# Side-chain replacements in a minibinder for RNA polymerase subunit H

The target is DNA-directed RNA polymerase subunit H from unclassified Candidatus Micrarchaeota.

Target sequence: MVGKGFKHFLLPRVELEKNPEAILKKLKLDSVKRLPRVKAEDPSLEGIECKPGDMVRVENKNPVTGLKEEYYRVVVE

Starting minibinder, 83 residues: SNPLLDWDADLARIENAKSEKELSRAASAAIQSVRDKFPGERQDILAFYHDMRRLVLRLLADGKRRRLGELLEKHWEEFAASQ

Modelled complex:
């Protein structure tokens, strides 16, 4: 189904968020636990040094509208 | 303590649907539930939208459930276009 090359073309761009407190304030959330989750072994996190509890910024292009979409997830086991 | 993770159960109901009618009900209910719970910032809606797309792709790849995946894809496309 998916190989590493195929996954690379379909995977969102993900970066570790270096200032999670600022993001929580922007989103009016009291904890990273309120964020949608992503598992630490998710292929989108390949090459990113992260651990459970870290916040990541995810960027996708919406294939229907063509617009870039940015959102946040918390890494979980 | 707000259960922002409730759509895991919603997605499981979609994935476990046994008929097109059941899938449509589960998909519509999940979309409406997310819209009702997260009216402020769009970031939870975007995460749900992409989780739903992953489920669409999983169903389409499963030959036994490909038709249900096609139906879910239509719900997903309508949701994505409304955003």
């Amino acid at each position: 189904m998916v190989g590493k090359g195929f996954k690379h073309f379909l995977l969102p761009r993900v970066e570790l968020e270096k200032n999670p407190e600022a993001i929580l304030k922007k989103l009016k959330l009291d904890s990273v636990k309120r964020l949608p989750r992503v598992k630490a072994e998710d292929p989108s996190l390949e090459g990113i040094e992260c651990k459970p509890g870290d916040m990541v910024r995810v960027e996708n292009k919406n294939p229907v509208t063509g617009l870039k979409e940015e959102y946040y997830r918390v890494v979980v086991e | 303590s707000n259960p922002l993770l409730d759509w895991d159960a919603d997605l499981a109901r979609i994935e476990n649907a046994k008929s097109e009618k059941e899938l449509s009900r589960a998909a519509s209910a999940a979309i409406q539930s997310v819209r009702d719970k997260f009216p402020g910032e769009r970031q939870d809606i975007l995460a749900f939208y992409h989780d739903m797309r992953r489920l669409v792709l999983r169903l389409l790849a499963d030959g036994k459930r490909r038709r249900l995946g096609e139906l879910l894809e239509k719900h997903w496309e309508e949701f994505a276009a409304s955003q």

All structures and outcomes here are computed by a structure prediction model rather than measured, and real binding may differ.

## Step 1: L4→W + A47→W

The starting design is the first baseline. Its L4 has no regular partner, while A47, in helix 3, rests against target P36 and Y71 and hydrogen-bonds through its backbone to target R73. What happens when both become tryptophan?

Prediction: The variant ranks far worse, with no reliable placement on the target. Tryptophan probably overfills the space at 47, though the two replacements are not separated.

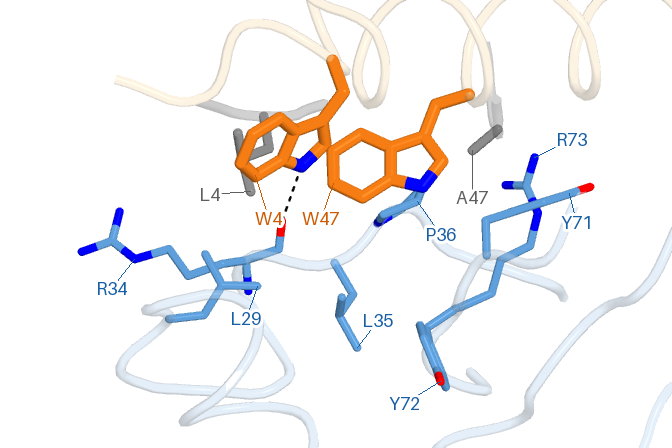
L4→W + A47→W near target R34, P36, Y71 and R73, with old side chains gray, new ones orange and target residues blue. Throughout, dashed lines are the polar contacts of just the one model drawn; the discussion ignores those that don't recur across predictions.

## Step 2: A47→I + A61→I

Isoleucine is smaller than tryptophan. How does it fare in place of both binder A47, against target P36 and Y71, and binder A61, which makes no lasting target contact?

Prediction: Computed binding goes down sharply, and the docking is again uncertain. Even a medium-sized branched side chain may crowd position 47, although A61→I could contribute.

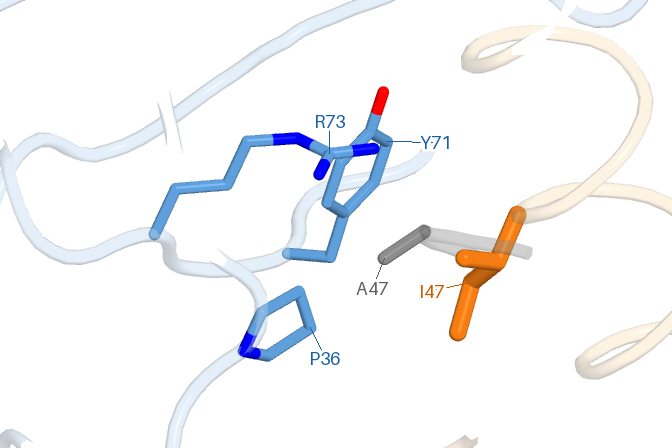
A47→I beside target P36, Y71 and R73.

## Step 3: R54→Y

Binder R54, further along helix 3, forms a salt bridge with target D42. What does tyrosine do in its place?

Prediction: This design is predicted to bind worse and has no dependable pose. Tyrosine carries no positive charge, so the loss of the ion pair is the likely cause.

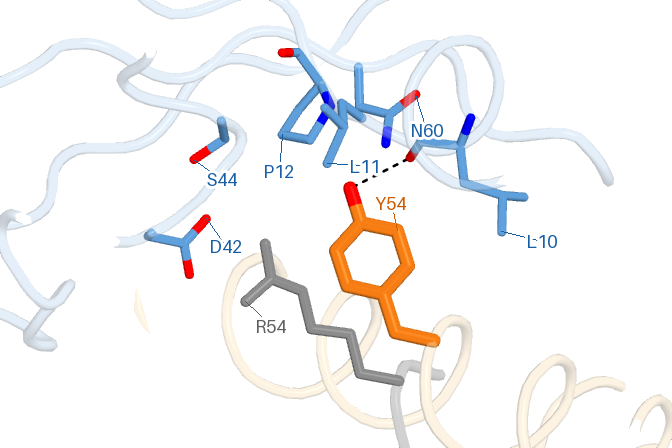
R54→Y among target L11, P12, D42 and N60.

## Step 4: W7→I + W76→I

Binder W7, in helix 1, lies against target P36, and binder W76, in helix 4, covers target P63 and V64. What follows if both become isoleucine?

Prediction: The pair ranks worse and cannot be placed with confidence, so the starting design remains the baseline. Smaller side chains may cover less nonpolar surface at either site.

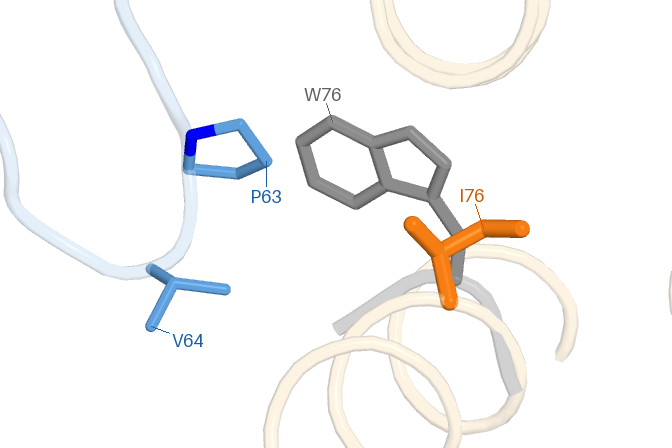
W76→I next to target P63 and V64.

## Step 5: W7→I + Y49→R

Binder Y49 touches target N62 and hydrogen-bonds to it. What if it becomes arginine while binder W7, on target P36, again becomes isoleucine?

Prediction: Computed binding goes up greatly, and both replacements enter the baseline. R49 forms a salt bridge with target E69 and leans on target P63, while I7 has no regular partner. Binder Q43 gains target P36, and binder L57 gains target L10. Binder H50 stops packing against target Y71, and binder W76 and A80 ease off target V64. The new charge pair plausibly outweighs these losses, but neither replacement is tested alone.

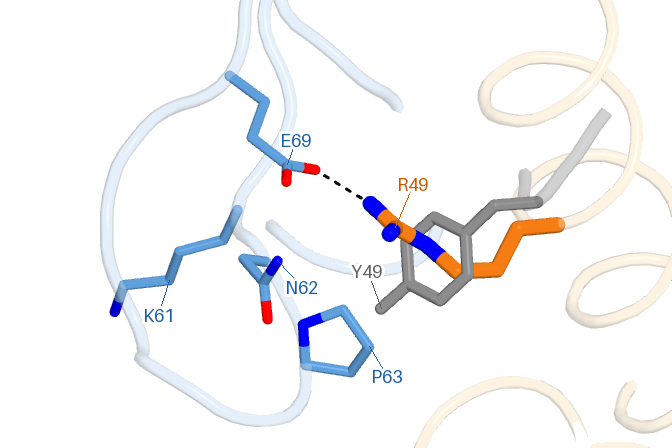
Y49→R with target K61, N62, P63 and E69.

## Step 6: D51→Y

Binder D51 pairs its negative charge with target R73. How does the design respond to tyrosine here?

Prediction: It ranks far worse, and no convincing complex emerges. A bulky neutral ring cannot form the salt bridge, which suggests that target R73 needs a compact, acidic partner.

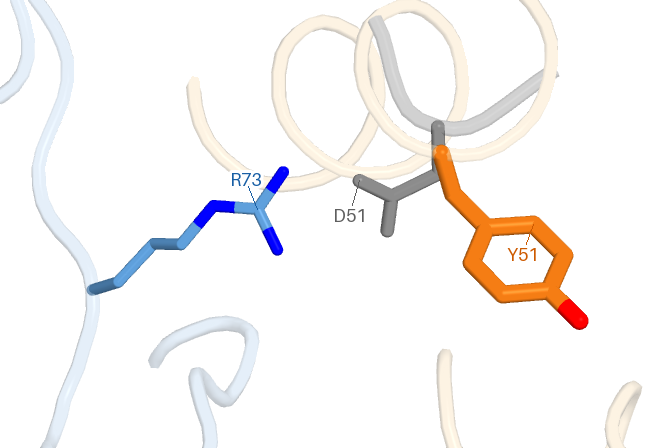
D51→Y facing target R73, with the variant laid onto the earlier design's pose.

## Step 7: D8→P + L46→Y

In the baseline, binder D8 only grazes target R37, while binder L46 sits against target E69 and Y71. What comes of proline at 8 and tyrosine at 46?

Prediction: The variant is predicted to bind worse, and its pose shifts. Y46 keeps the leucine's neighbours, P8 has no stable contact, and binder H50 gains a hydrogen bond to target Y71. Proline may disturb helix 1, or the larger ring may displace helix 3.

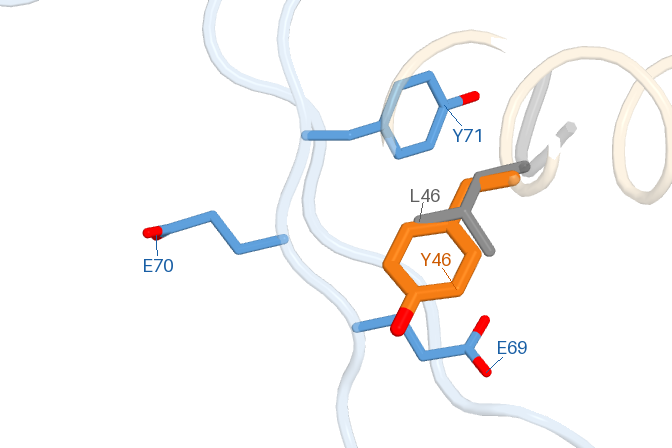
L46→Y against target E69, E70 and Y71.

## Step 8: L46→A + A80→T

Suppose binder L46, on target E69 and Y71, shrinks to alanine, and binder A80, which brushes target P63 and V64, becomes threonine. Where does the design rank?

Prediction: It ranks far worse, without a well-defined binding position. Alanine probably cannot reach the surface that leucine covers, though threonine may share the blame.

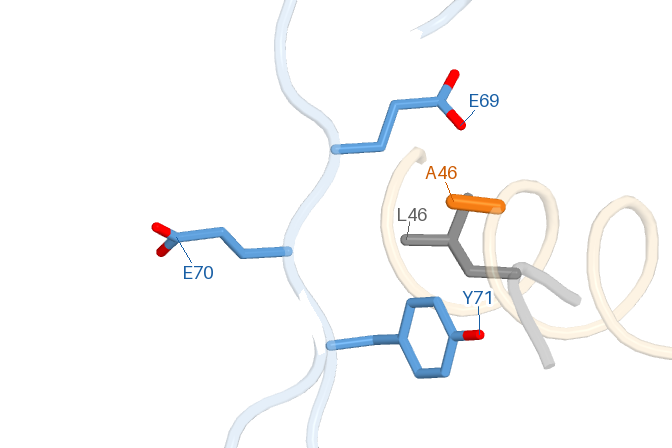
L46→A opposite target E69, E70 and Y71.

## Step 9: A47→S

The methyl group of binder A47 meets target P36 and Y71, and its backbone bonds to target R73. What difference does serine's added hydroxyl make?

Prediction: Computed binding goes down steeply, although S47 retains all those contacts. Binder Q43 loses target L27 and P36, and binder R49 loses target P63, while binder H50 gains packing and a hydrogen bond with target Y71. A hydroxyl may be costly to bury in this tight, largely nonpolar spot.

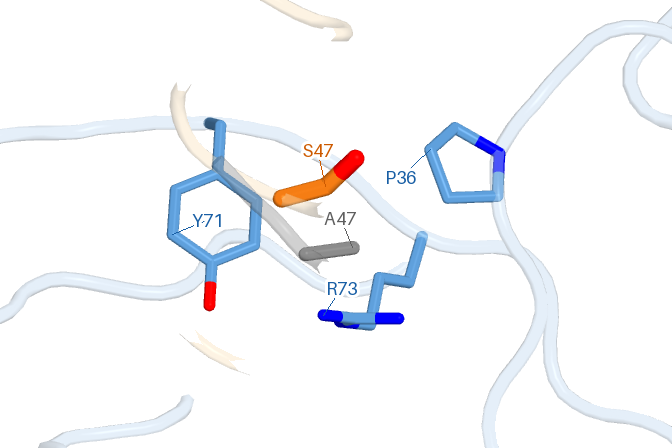
A47→S amid target P36, Y71 and R73.

## Step 10: D51→L + L57→F

Binder D51 makes the salt bridge to target R73, and binder L57 contacts target F6 and L10. What is the effect of leucine at 51 with phenylalanine at 57?

Prediction: The design is predicted to bind far worse, and its placement is unresolved. Losing the charge at 51 would fit step 6, but the phenylalanine's own effect stays unknown.

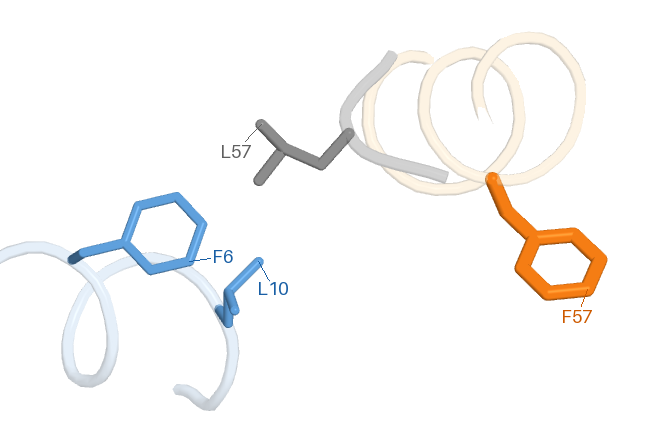
L57→F near target F6 and L10, with the variant superimposed on the earlier design's pose.

## Step 11: L46→P + A47→R

Binder L46 and A47 both touch target Y71, with target E69 beside the first and P36 beside the second. What if they become proline and arginine?

Prediction: This combination ranks far worse and yields no trustworthy pose. Either replacement could be responsible, since proline interrupts a helix's hydrogen bonding and arginine needs much more room than alanine.

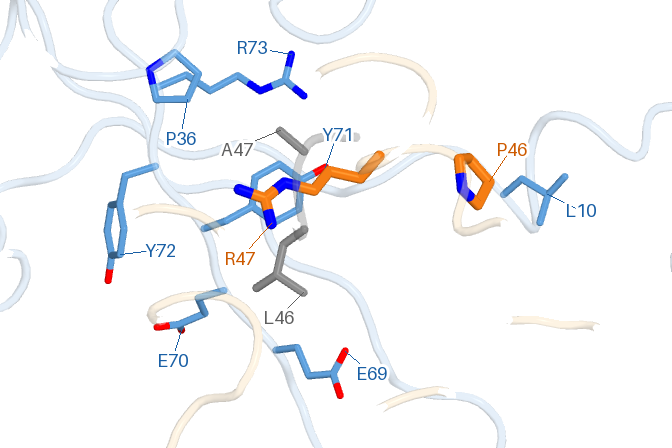
L46→P + A47→R with target P36, E69, Y71 and R73.

## Step 12: L4→I + A47→G

Binder L4 lightly touches target R37, and binder A47 nestles against target P36 and Y71. How do isoleucine at 4 and glycine at 47 compare?

Prediction: Computed binding goes down. I4 just reaches target R34, and G47 keeps the backbone bond to target R73 but loses alanine's packing. Binder H50 gains hydrogen bonds to target Y71 and R73. The missing methyl group may be a cost in this setting, though L4→I is not ruled out.

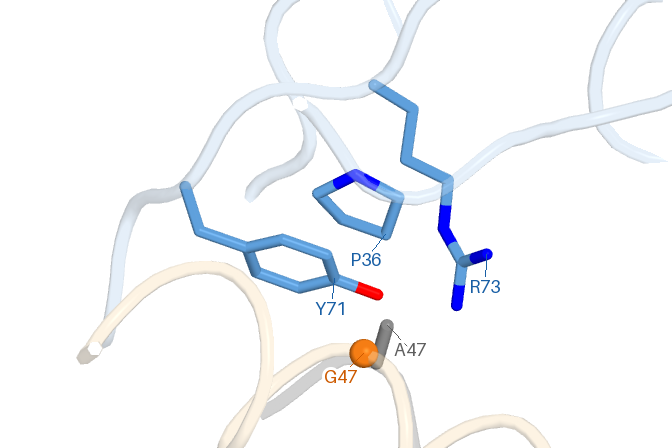
A47→G alongside target P36, Y71 and R73.

## Step 13: L46→W

Tryptophan offers more surface than leucine. What happens when it alone replaces binder L46, against target E69 and Y71?

Prediction: The result ranks far worse. W46 keeps both neighbours and adds target E70, while binder N2, W76 and A80 gain contacts with target R34, V64 and N62, respectively. However, binder Q43 loses target P36 and binder R49 loses target P63, as in step 9. The large ring may keep helix 3 from seating well, so added contacts need not mean a better fit.

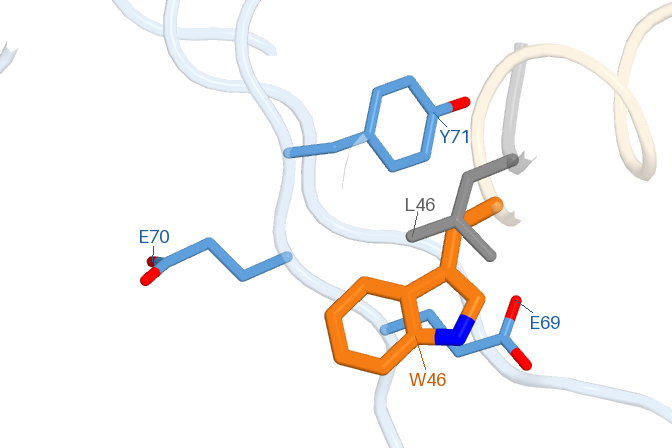
L46→W over target E69, E70 and Y71.

## Step 14: N2→Y + L5→D

Neither N2, in the binder's opening loop, nor L5, in helix 1, consistently touches the target in the baseline. What do tyrosine at 2 and aspartate at 5 bring?

Prediction: The variant is predicted to bind worse. D5 forms a salt bridge with target R37, and Y2 finds no steady partner. Binder H50 gains a hydrogen bond to target Y71, while binder R49 slips off target P63. These contacts do not clearly explain the decline.

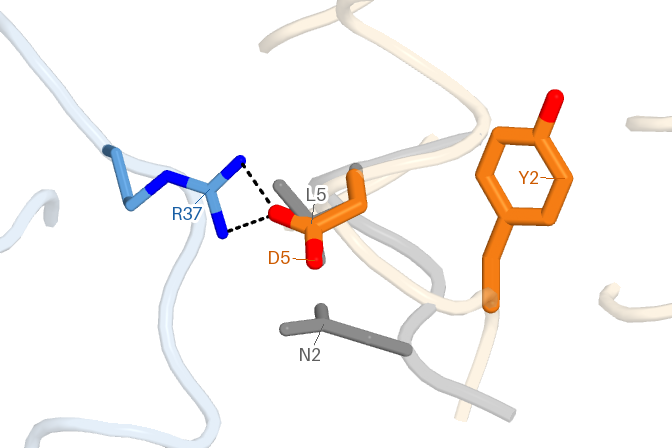
N2→Y + L5→D shown with target R37.

## Step 15: D44→V

Binder D44, early in helix 3, makes only glancing contact with target L35 and P36. How does valine fare there?

Prediction: The design ranks far better and becomes the baseline. V44 itself only skims target P36, while binder L4 gains target R34 and binder L57 loses target L10. The contacts explain little of so large a gain. One possibility is that valine avoids the cost of stripping water from a charge beside nonpolar residues.

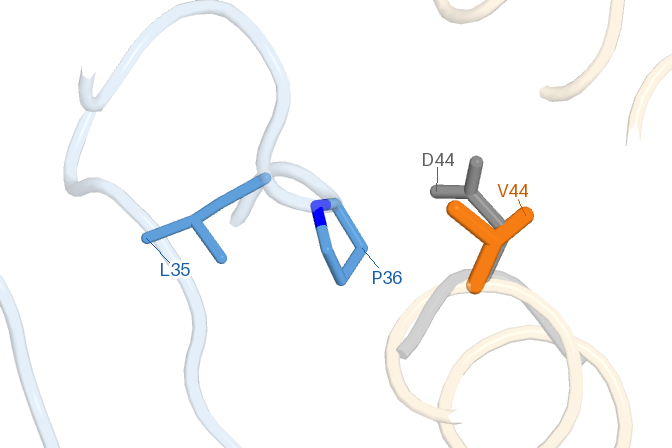
D44→V next to target L35 and P36.

## Step 16: H50→I

Binder H50 now rests on target P12 and hydrogen-bonds to target R73. What changes with a purely nonpolar isoleucine?

Prediction: Computed binding stays about the same, and the baseline keeps histidine. I50 lies against target N60 and Y71 instead, and binder R49 loses target P63. The new packing may roughly offset what is given up.

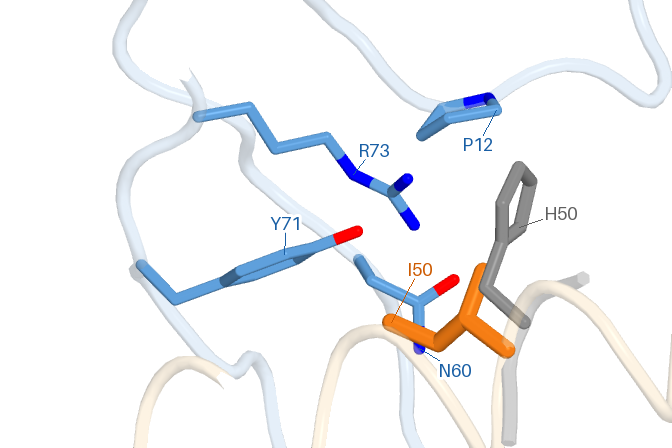
H50→I among target P12, N60, Y71 and R73.

## Step 17: A47→G + H50→D

Binder A47 still meets target P36 and Y71, and binder H50 still engages target P12 and R73. What happens with glycine at 47 and aspartate at 50 together?

Prediction: This design is predicted to bind better, and both replacements join the baseline. G47 retains only its backbone bond to target R73. D50 hydrogen-bonds to target N60 and Y71 and also presses against that tyrosine. These bonds may repay the lost methyl group, or glycine may give aspartate room to approach. Step 12 had a different partner and baseline, so it cannot settle the credit.

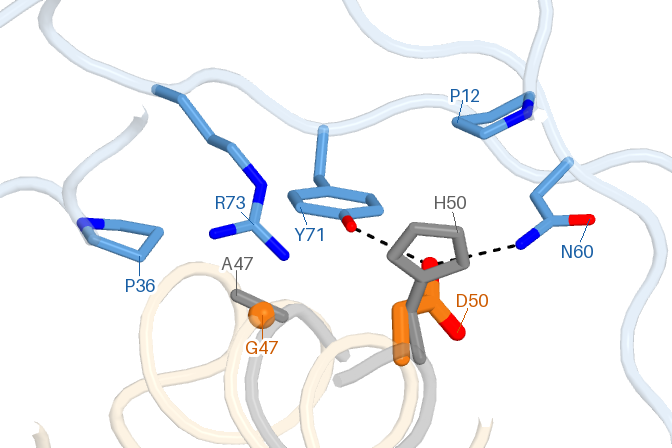
A47→G + H50→D with target P12, P36, N60, Y71 and R73.

## Step 18: L46→F + D51→N

Binder L46 remains against target E69 and Y71, and binder D51 remains paired with target R73. How do two fairly conservative replacements, phenylalanine and asparagine, perform?

Prediction: Computed binding goes down, and the baseline stands. F46 touches the same residues, while N51 makes a neutral hydrogen bond to target R73 in place of the salt bridge. Extra bulk and lost charge are both plausible costs, consistent with steps 13 and 6.

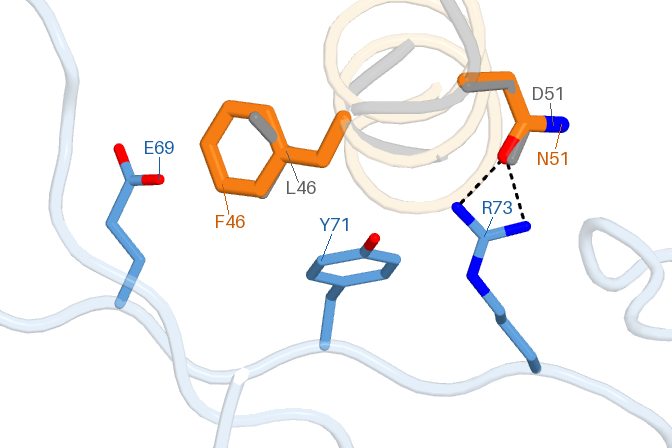
L46→F + D51→N facing target E69, Y71 and R73.

## The design with W7→I + D44→V + A47→G + Y49→R + H50→D

The best design overall comes from step 17. It ranks far better than the start, and its interface is predicted with confidence.

Final sequence: SNPLLDIDADLARIENAKSEKELSRAASAAIQSVRDKFPGERQVILGFRDDMRRLVLRLLADGKRRRLGELLEKHWEEFAASQ

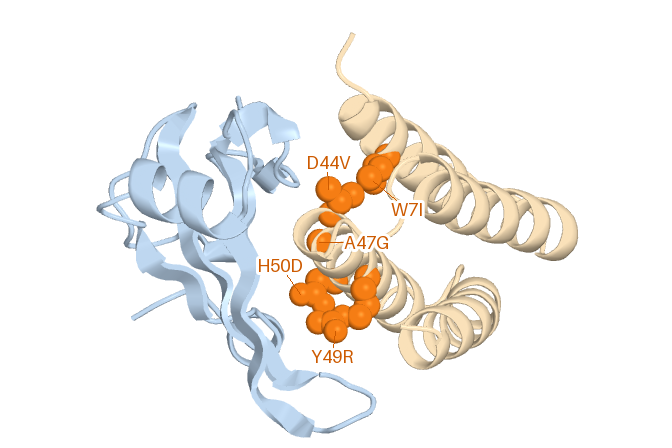
The whole final complex, with the target pale blue, the binder pale orange and side chains that differ from the start as orange spheres.

## What does this target want from a binder?

The predictions favor an interface carried by binder helix 3, set close against the target strand around Y71. Binder Q43 contacts target L27, L35, P36 and Y71, and binder R42 and Q43 hydrogen-bond to the backbone of target E70 and Y72, respectively. Valine is preferred to aspartate at binder position 44, leucine suits 46, and 47 calls for alanine or, alongside D50, glycine.

Around that core, the predictions favor complementary polar groups: binder R49 with target E69, binder D51 with target R73, binder R54 with target D42, and binder D50 with target N60 and Y71. Position 50 is comparatively tolerant, since isoleucine matches histidine there. At the edges, binder L4, L5 and D8 meet target R34, L35 and R37, and binder W76 rests on target P63.

The predictions argue against serine at binder position 47, tryptophan at 46, and tyrosine in place of the charges at 51 or 54, each tested alone. Bulky residues at 47, other replacements at 46 and proline within helices also look unfavorable, though that evidence comes only from paired replacements.